# Redesigning a minibinder against a streptococcal OmpR/PhoB-type domain

A tryptophan on a loop between strands is the most distinctive residue of this site, on an OmpR/PhoB-type domain-containing protein from Streptococcus. Beside it lies a helical surface bearing tyrosine and basic residues. All structures were modelled, and every effect on binding came from calculation rather than experiment.

Target sequence: MDLGDLVIYHVTHEVHIGDRSLELTVKSFELLWILASNPERAFSKTELYEKVWQEEYVDDSNTLNVHIYALRQELTKYTNSNTPAIKTVWGLGYKMERPRD

Starting 93-residue minibinder: SELLEKEKEEKELKKALKKFFKKAKKEGKEKEVKKFLKEIKDAGNIDDLYDFFDNNVPGISPEEGKRLQEIIEKNFPSAKDFSEFLLEFLESQ

The two are predicted to dock like this:
């Protein structure tokens, strides 16, 4: 699956931005897959957490935001790439924004 | 009228920020907040700032969140600009 310079191979859990491979935890990979597969769709924190961890979301958990922060750092690391951005939807959760062009 | 709209937007944003920083101060988190804002200023993404507010001051509706994000992105072109504004605002409180 391609989204700008981001390429994801779901079967092998391989992720590339241009020529470069990303090293992601299993949970970070699954978050990325859900968001990148549905660009511009806003997901609630509850929805994302329960889809990936398959357990009830507790609102005071730091688990989701730690993974989102780490993903955001990896996606912004390559400044010369046309990569999608993970946007915060304040009061709701997160969405993946399509890359420009 | 563009000037009046900007003044209304700034007042709306400051009201929300005042509530946030009062809560942070009451919970003894002011030093932690200042540290985070300084880190974002140098290398941060504005969405990390939104995530920080959303996780530390929960209970904002999606409608209010959307309105605040629109105001912020209209008036501050970067995380650096917004974090500088926040640091100045926090010092005024």

Initially, the binder surrounded the target's W90 with side chains from helices 3 and 4 and the loop between them, while helix 3 aspartates paired with the target's K45, R72 and K87. Each trial made substitutions in the parent, the best binder so far.

## Trial 1: F53->Q, P62->F, G65->Q

Predicted affinity decreased sharply with these substitutions, and no reliable pose emerged. The parent's F53 had packed against target W90, P62 had met target G91, and G65 had only grazed W90. Replacing phenylalanine with polar glutamine may have weakened the tryptophan's nonpolar surroundings.

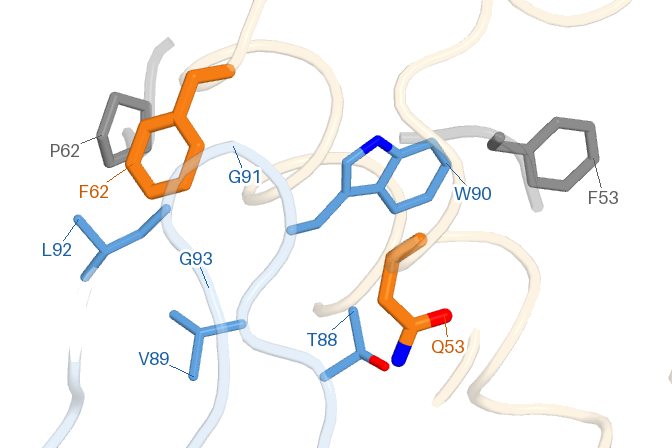
P62->F and F53->Q near target W90 and G91, with old side chains gray, new ones orange and target residues blue. Only one of the repeated predictions is pictured each time, with dashes for its possible hydrogen bonds; the discussion ignores those that don't recur across predictions.

## Trial 2: F53->L, P62->R, G65->Q

This combination also caused a large decrease in predicted affinity. Leucine kept binder position 53 hydrophobic, while helix 4 gained longer side chains near the target's W90 loop. Without a dependable model of the complex, the cause remained unclear.

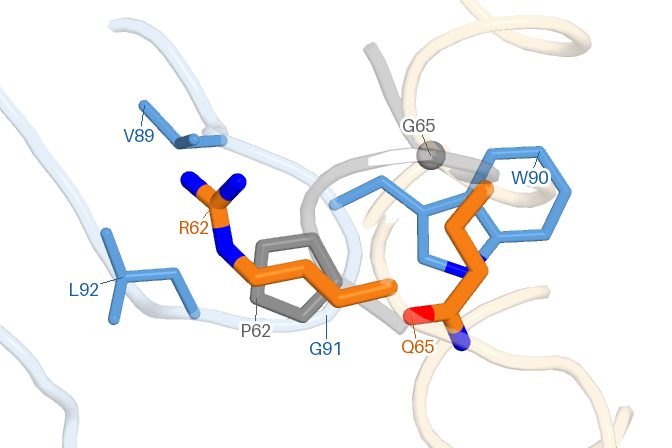
P62->R and G65->Q beside target W90, G91 and L92.

## Trial 3: D54->E, K66->R, I72->L

Although all three were conservative, predicted affinity decreased steeply and the pose became uncertain. Binder D54 had formed a salt bridge with target K45, packed against W90 and hydrogen-bonded to the G91 backbone. I72 had rested on W90, and K66 had scarcely reached it. Preserving chemical class was not enough here.

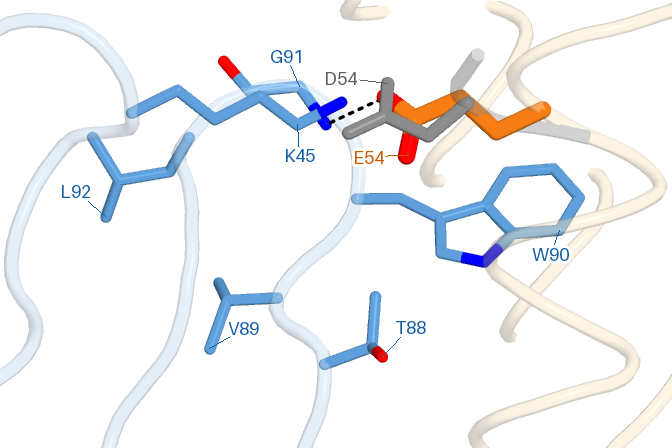
D54->E among target K45, W90 and G91.

## Trial 4: D48->Y, N55->D, I72->Y

These substitutions greatly decreased predicted affinity, leaving no credible pose. Tyrosine could not reproduce binder D48's salt bridge to target R72, one plausible cost. The variant also placed a charge where N55 had hydrogen-bonded to target K45, and a ring where I72 had touched W90.

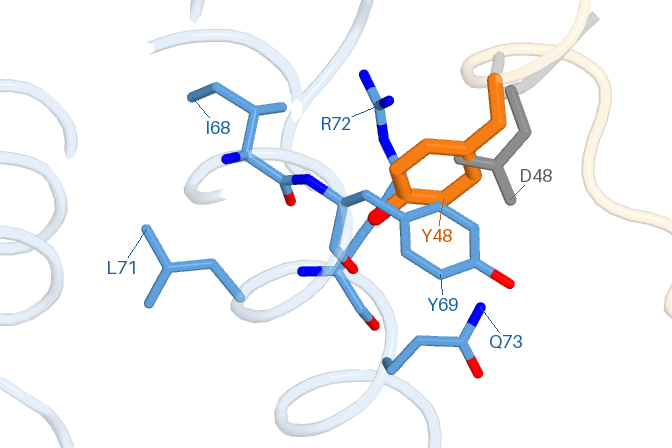
D48->Y near target Y69 and R72.

## Trial 5: D48->W, D51->L, F53->Q

A large decrease in predicted affinity followed, again without a trustworthy complex. Binder D48 had paired with target R72, and D51 had hydrogen-bonded to target Y94. Hydrophobic replacements probably suited those partners poorly, while glutamine removed a ring from beside W90.

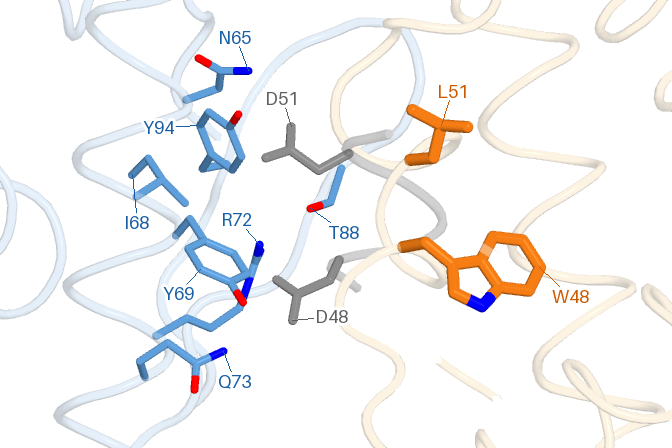
D51->L and D48->W near target Y69, R72 and Y94.

## Trial 6: D47->N, D51->H, Q69->W

Predicted affinity decreased heavily, and the binder could not be placed reliably. Asparagine lacked the charge for binder D47's salt bridge to target K87, and histidine altered the partner of target Y94. Tryptophan removed the Q69 amide that had hydrogen-bonded to the target backbone at T88 and W90. Any of these could have mattered.

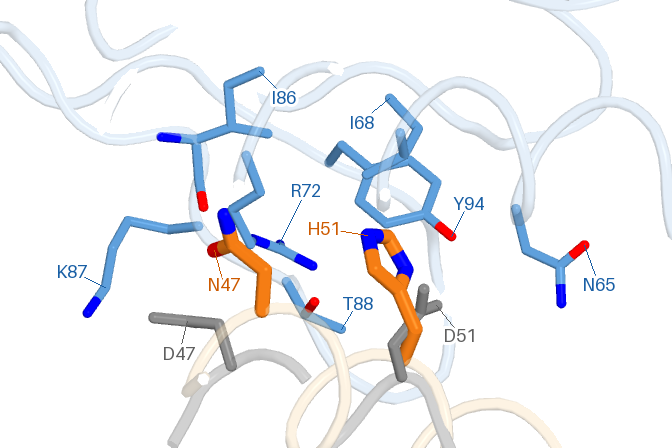
D51->H and D47->N near target K87, T88 and Y94.

## Trial 7: Y50->K, F53->Y, L68->V

Together these brought a steep decrease in predicted affinity and an unresolved pose. All three parent residues had packed against target W90, with Y50 also covering T88. Adding a charge and a hydroxyl while shortening a leucine may have spoiled that largely nonpolar enclosure.

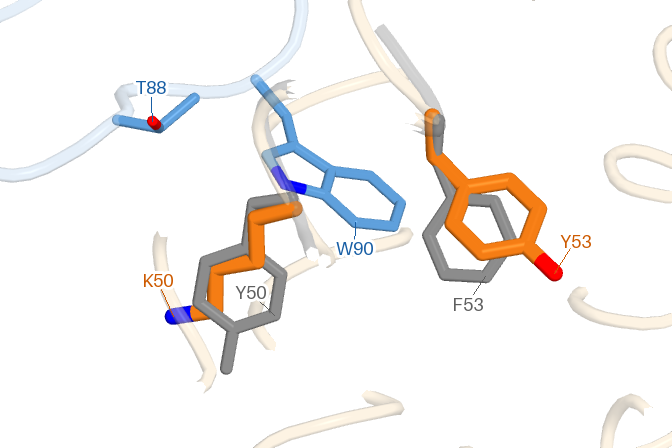
Y50->K and F53->Y beside target T88 and W90.

## Trial 8: Y50->L, N55->H, L68->Y

Predicted affinity decreased with this set. Binder L50 and Y68 retained their predecessors' packing partners, but H55 gave up the hydrogen bond to target K45 for bonds to target N62 and N65. Binder Q69 also stopped packing against W90. The new bonds apparently did not offset the losses.

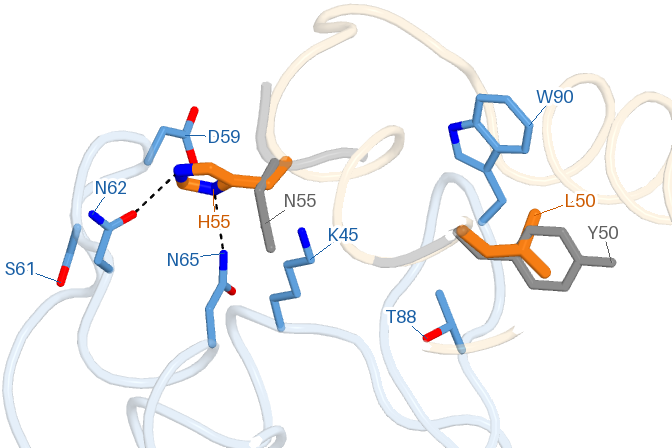
N55->H and Y50->L with target K45, N62, N65, T88 and W90.

## Trial 9: Y50->K, D51->H, I60->R

Here predicted affinity decreased sharply, and no convincing pose remained. Positive charges replaced binder Y50 and I60, both formerly against target W90, and the carboxylate facing target Y94 disappeared. A more positive binder plausibly suited this basic site poorly.

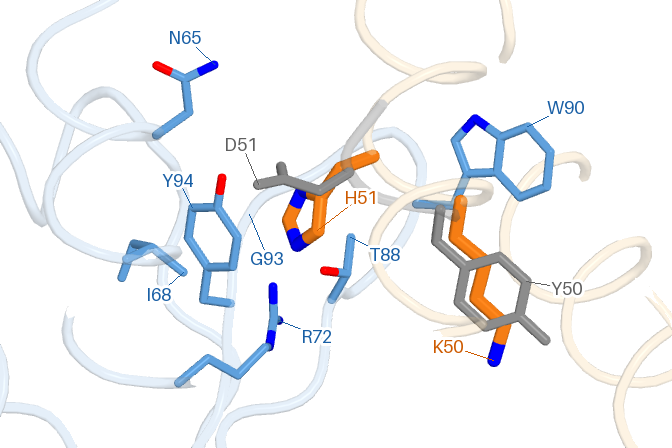
D51->H and Y50->K near target T88, W90 and Y94.

## Trial 10: D47->S, D51->S, F53->Y

The result was a large decrease in predicted affinity, with the binder's placement uncertain. Serine, short and neutral, could not replace binder D47's salt bridge to target K87 and might not reach Y94 as D51 had. Tyrosine also added polarity beside W90. The starting design remained the parent.

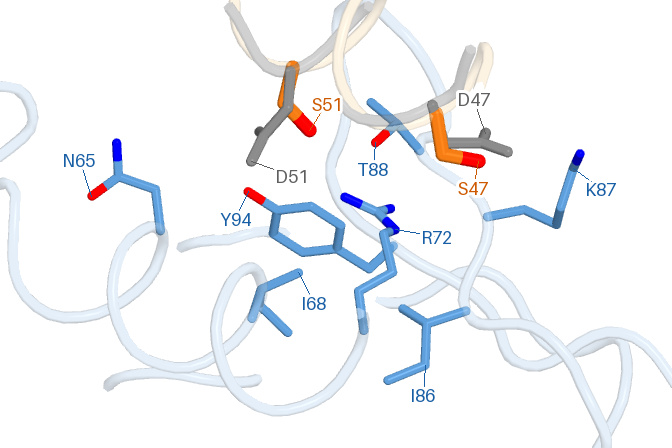
D47->S and D51->S near target R72, K87 and Y94.

## Trial 11: N45->T, Y50->I, F53->L

Predicted affinity increased, and this variant became the parent. Binder I50 and L53 kept the aromatic residues' packing against target W90, with I50 also covering T88. T45, like the asparagine before it, only brushed target R72 and T76.

New contacts arose on binder helix 2: E39 hydrogen-bonded to target Y69, I40 packed against it, and the A43 backbone bonded to target Q73. The smaller side chains may have let the binder settle differently, though no substitution was tested alone.

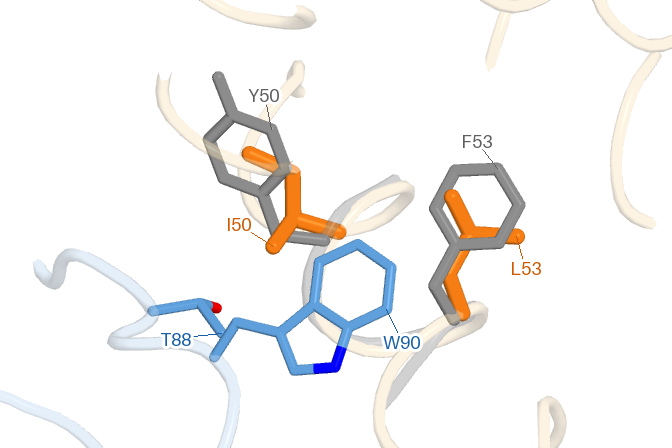
Y50->I and F53->L beside target T88 and W90.

## Trial 12: L53->F, D54->E, L68->H

These substitutions decreased predicted affinity. Binder F53 still met target W90, and E54 kept the links to K45 and G91 but lost the parent's hydrogen bond to W90. H68 no longer touched the target steadily, whereas leucine had packed against W90. Those losses seemingly outweighed binder D51's new bonds to target R72 and T88.

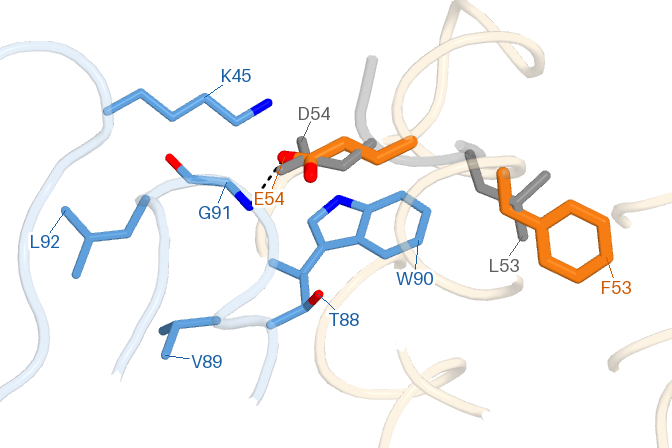
D54->E and L53->F near target K45, W90 and G91.

## Trial 13: E39->F, P62->R, G65->Q

An increase in predicted affinity carried all three forward. Binder F39 traded a hydrogen bond for packing against target Y69, a natural partner for an aromatic ring. R62 reached target L92, which proline had not, and Q65 packed against W90, which glycine had only grazed. The A43 backbone gained a bond to Y69, while D54's hydrogen bond to W90 and I60's packing lapsed.

P62->R and G65->Q had also appeared in trial 2, so their value probably depended on the surrounding sequence.

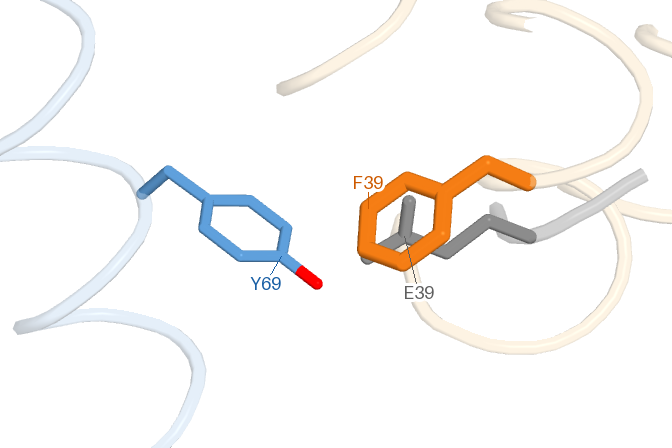
E39->F beside target Y69.

## Trial 14: D47->F, D51->S, Q69->E

Predicted affinity decreased greatly, and the pose was no longer dependable. Binder D47 had hydrogen-bonded to target T88, and D51 had engaged K45 and Y94. Glutamate, unlike the Q69 amide, normally cannot donate hydrogen bonds to backbone carbonyls. The variant probably disrupted several polar anchors at once.

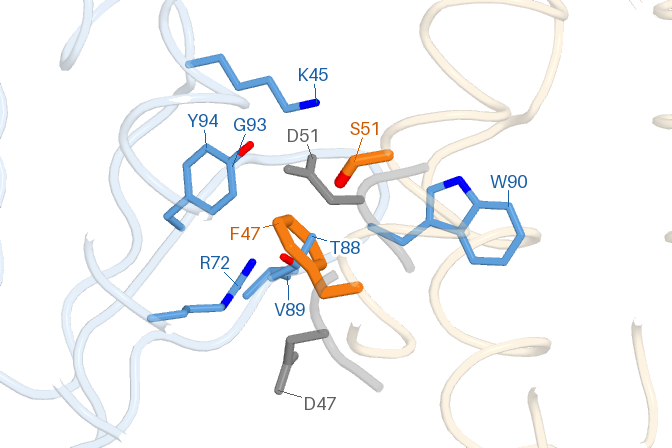
D47->F and D51->S near target K45, R72, T88 and Y94.

## Trial 15: A43->G, I46->T, F89->L

With these smaller residues, predicted affinity increased, giving a new parent. Binder G43 kept the backbone bond to target Q73 but lost that to Y69. Positions 46 and 89 made no steady target contact before or after.

Elsewhere, binder D47 regained its salt bridge to target K87, I60 returned to W90, and D51 bonded to T88 while releasing K45. Any benefit was probably indirect, since the substituted residues gained no contacts.

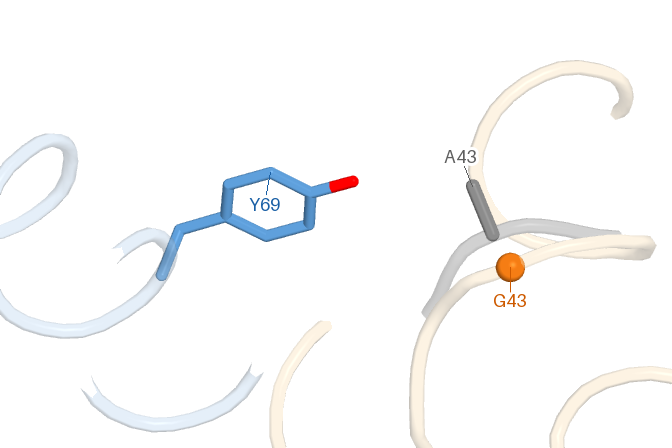
A43->G near target Y69.

## Trial 16: I50->L, I60->D, Q65->K

This set decreased predicted affinity substantially. Binder L50 kept its packing and added a backbone bond to target W90, while K65 and, newly, I72 packed against that tryptophan. D60, however, lost isoleucine's contact with it. An unpaired carboxylate near a hydrophobic cluster may have been costly, but the contacts alone did not explain so large a decrease.

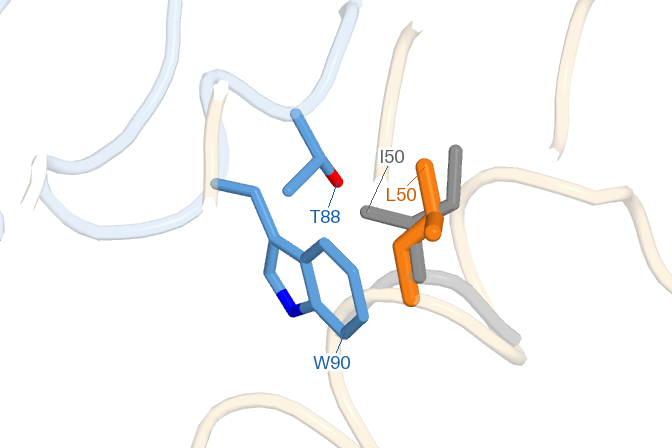
I50->L beside target T88 and W90.

## The final design

The best design came from trial 15 and included the substitutions of trials 11 and 13. Its modelled interface was confident, and its predicted affinity was far above the starting design's.

Final sequence: SELLEKEKEEKELKKALKKFFKKAKKEGKEKEVKKFLKFIKDGGTTDDLIDFLDNNVPGISREEQKRLQEIIEKNFPSAKDFSEFLLELLESQ

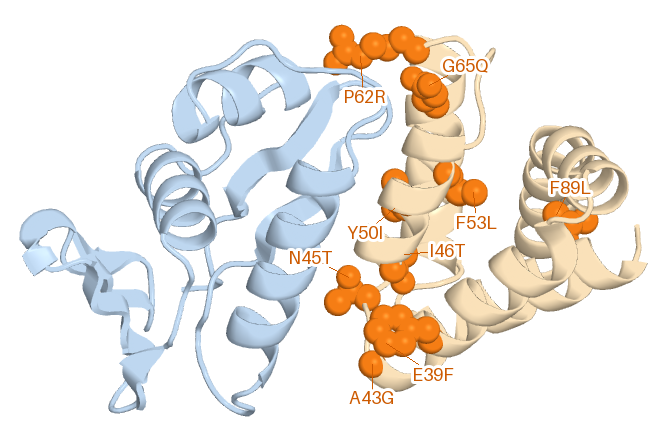
The final complex, with the target pale blue, the binder pale orange and side chains differing from the start as orange spheres.

## What this target wants from a binder

The predictions favored enclosing target W90 with aliphatic binder residues I50, L53, I60 and L68, joined by Q65 and by Q69, whose amide bonded to the target backbone. They also favored keeping helix 3's polar side chains: D47 for target K87 and T88, D48 for R72, D51 for R72, T88 and Y94, and D54 and N55 for K45. On helix 2, hydrophobic F39 and I40 covered target Y69, and the G43 backbone met Q73.

Combinations that removed those aspartates, replaced binder Q69, or put charges at binder positions 50 or 60 consistently decreased predicted affinity and appeared best avoided. Because substitutions always came in groups, these preferences remained inferences.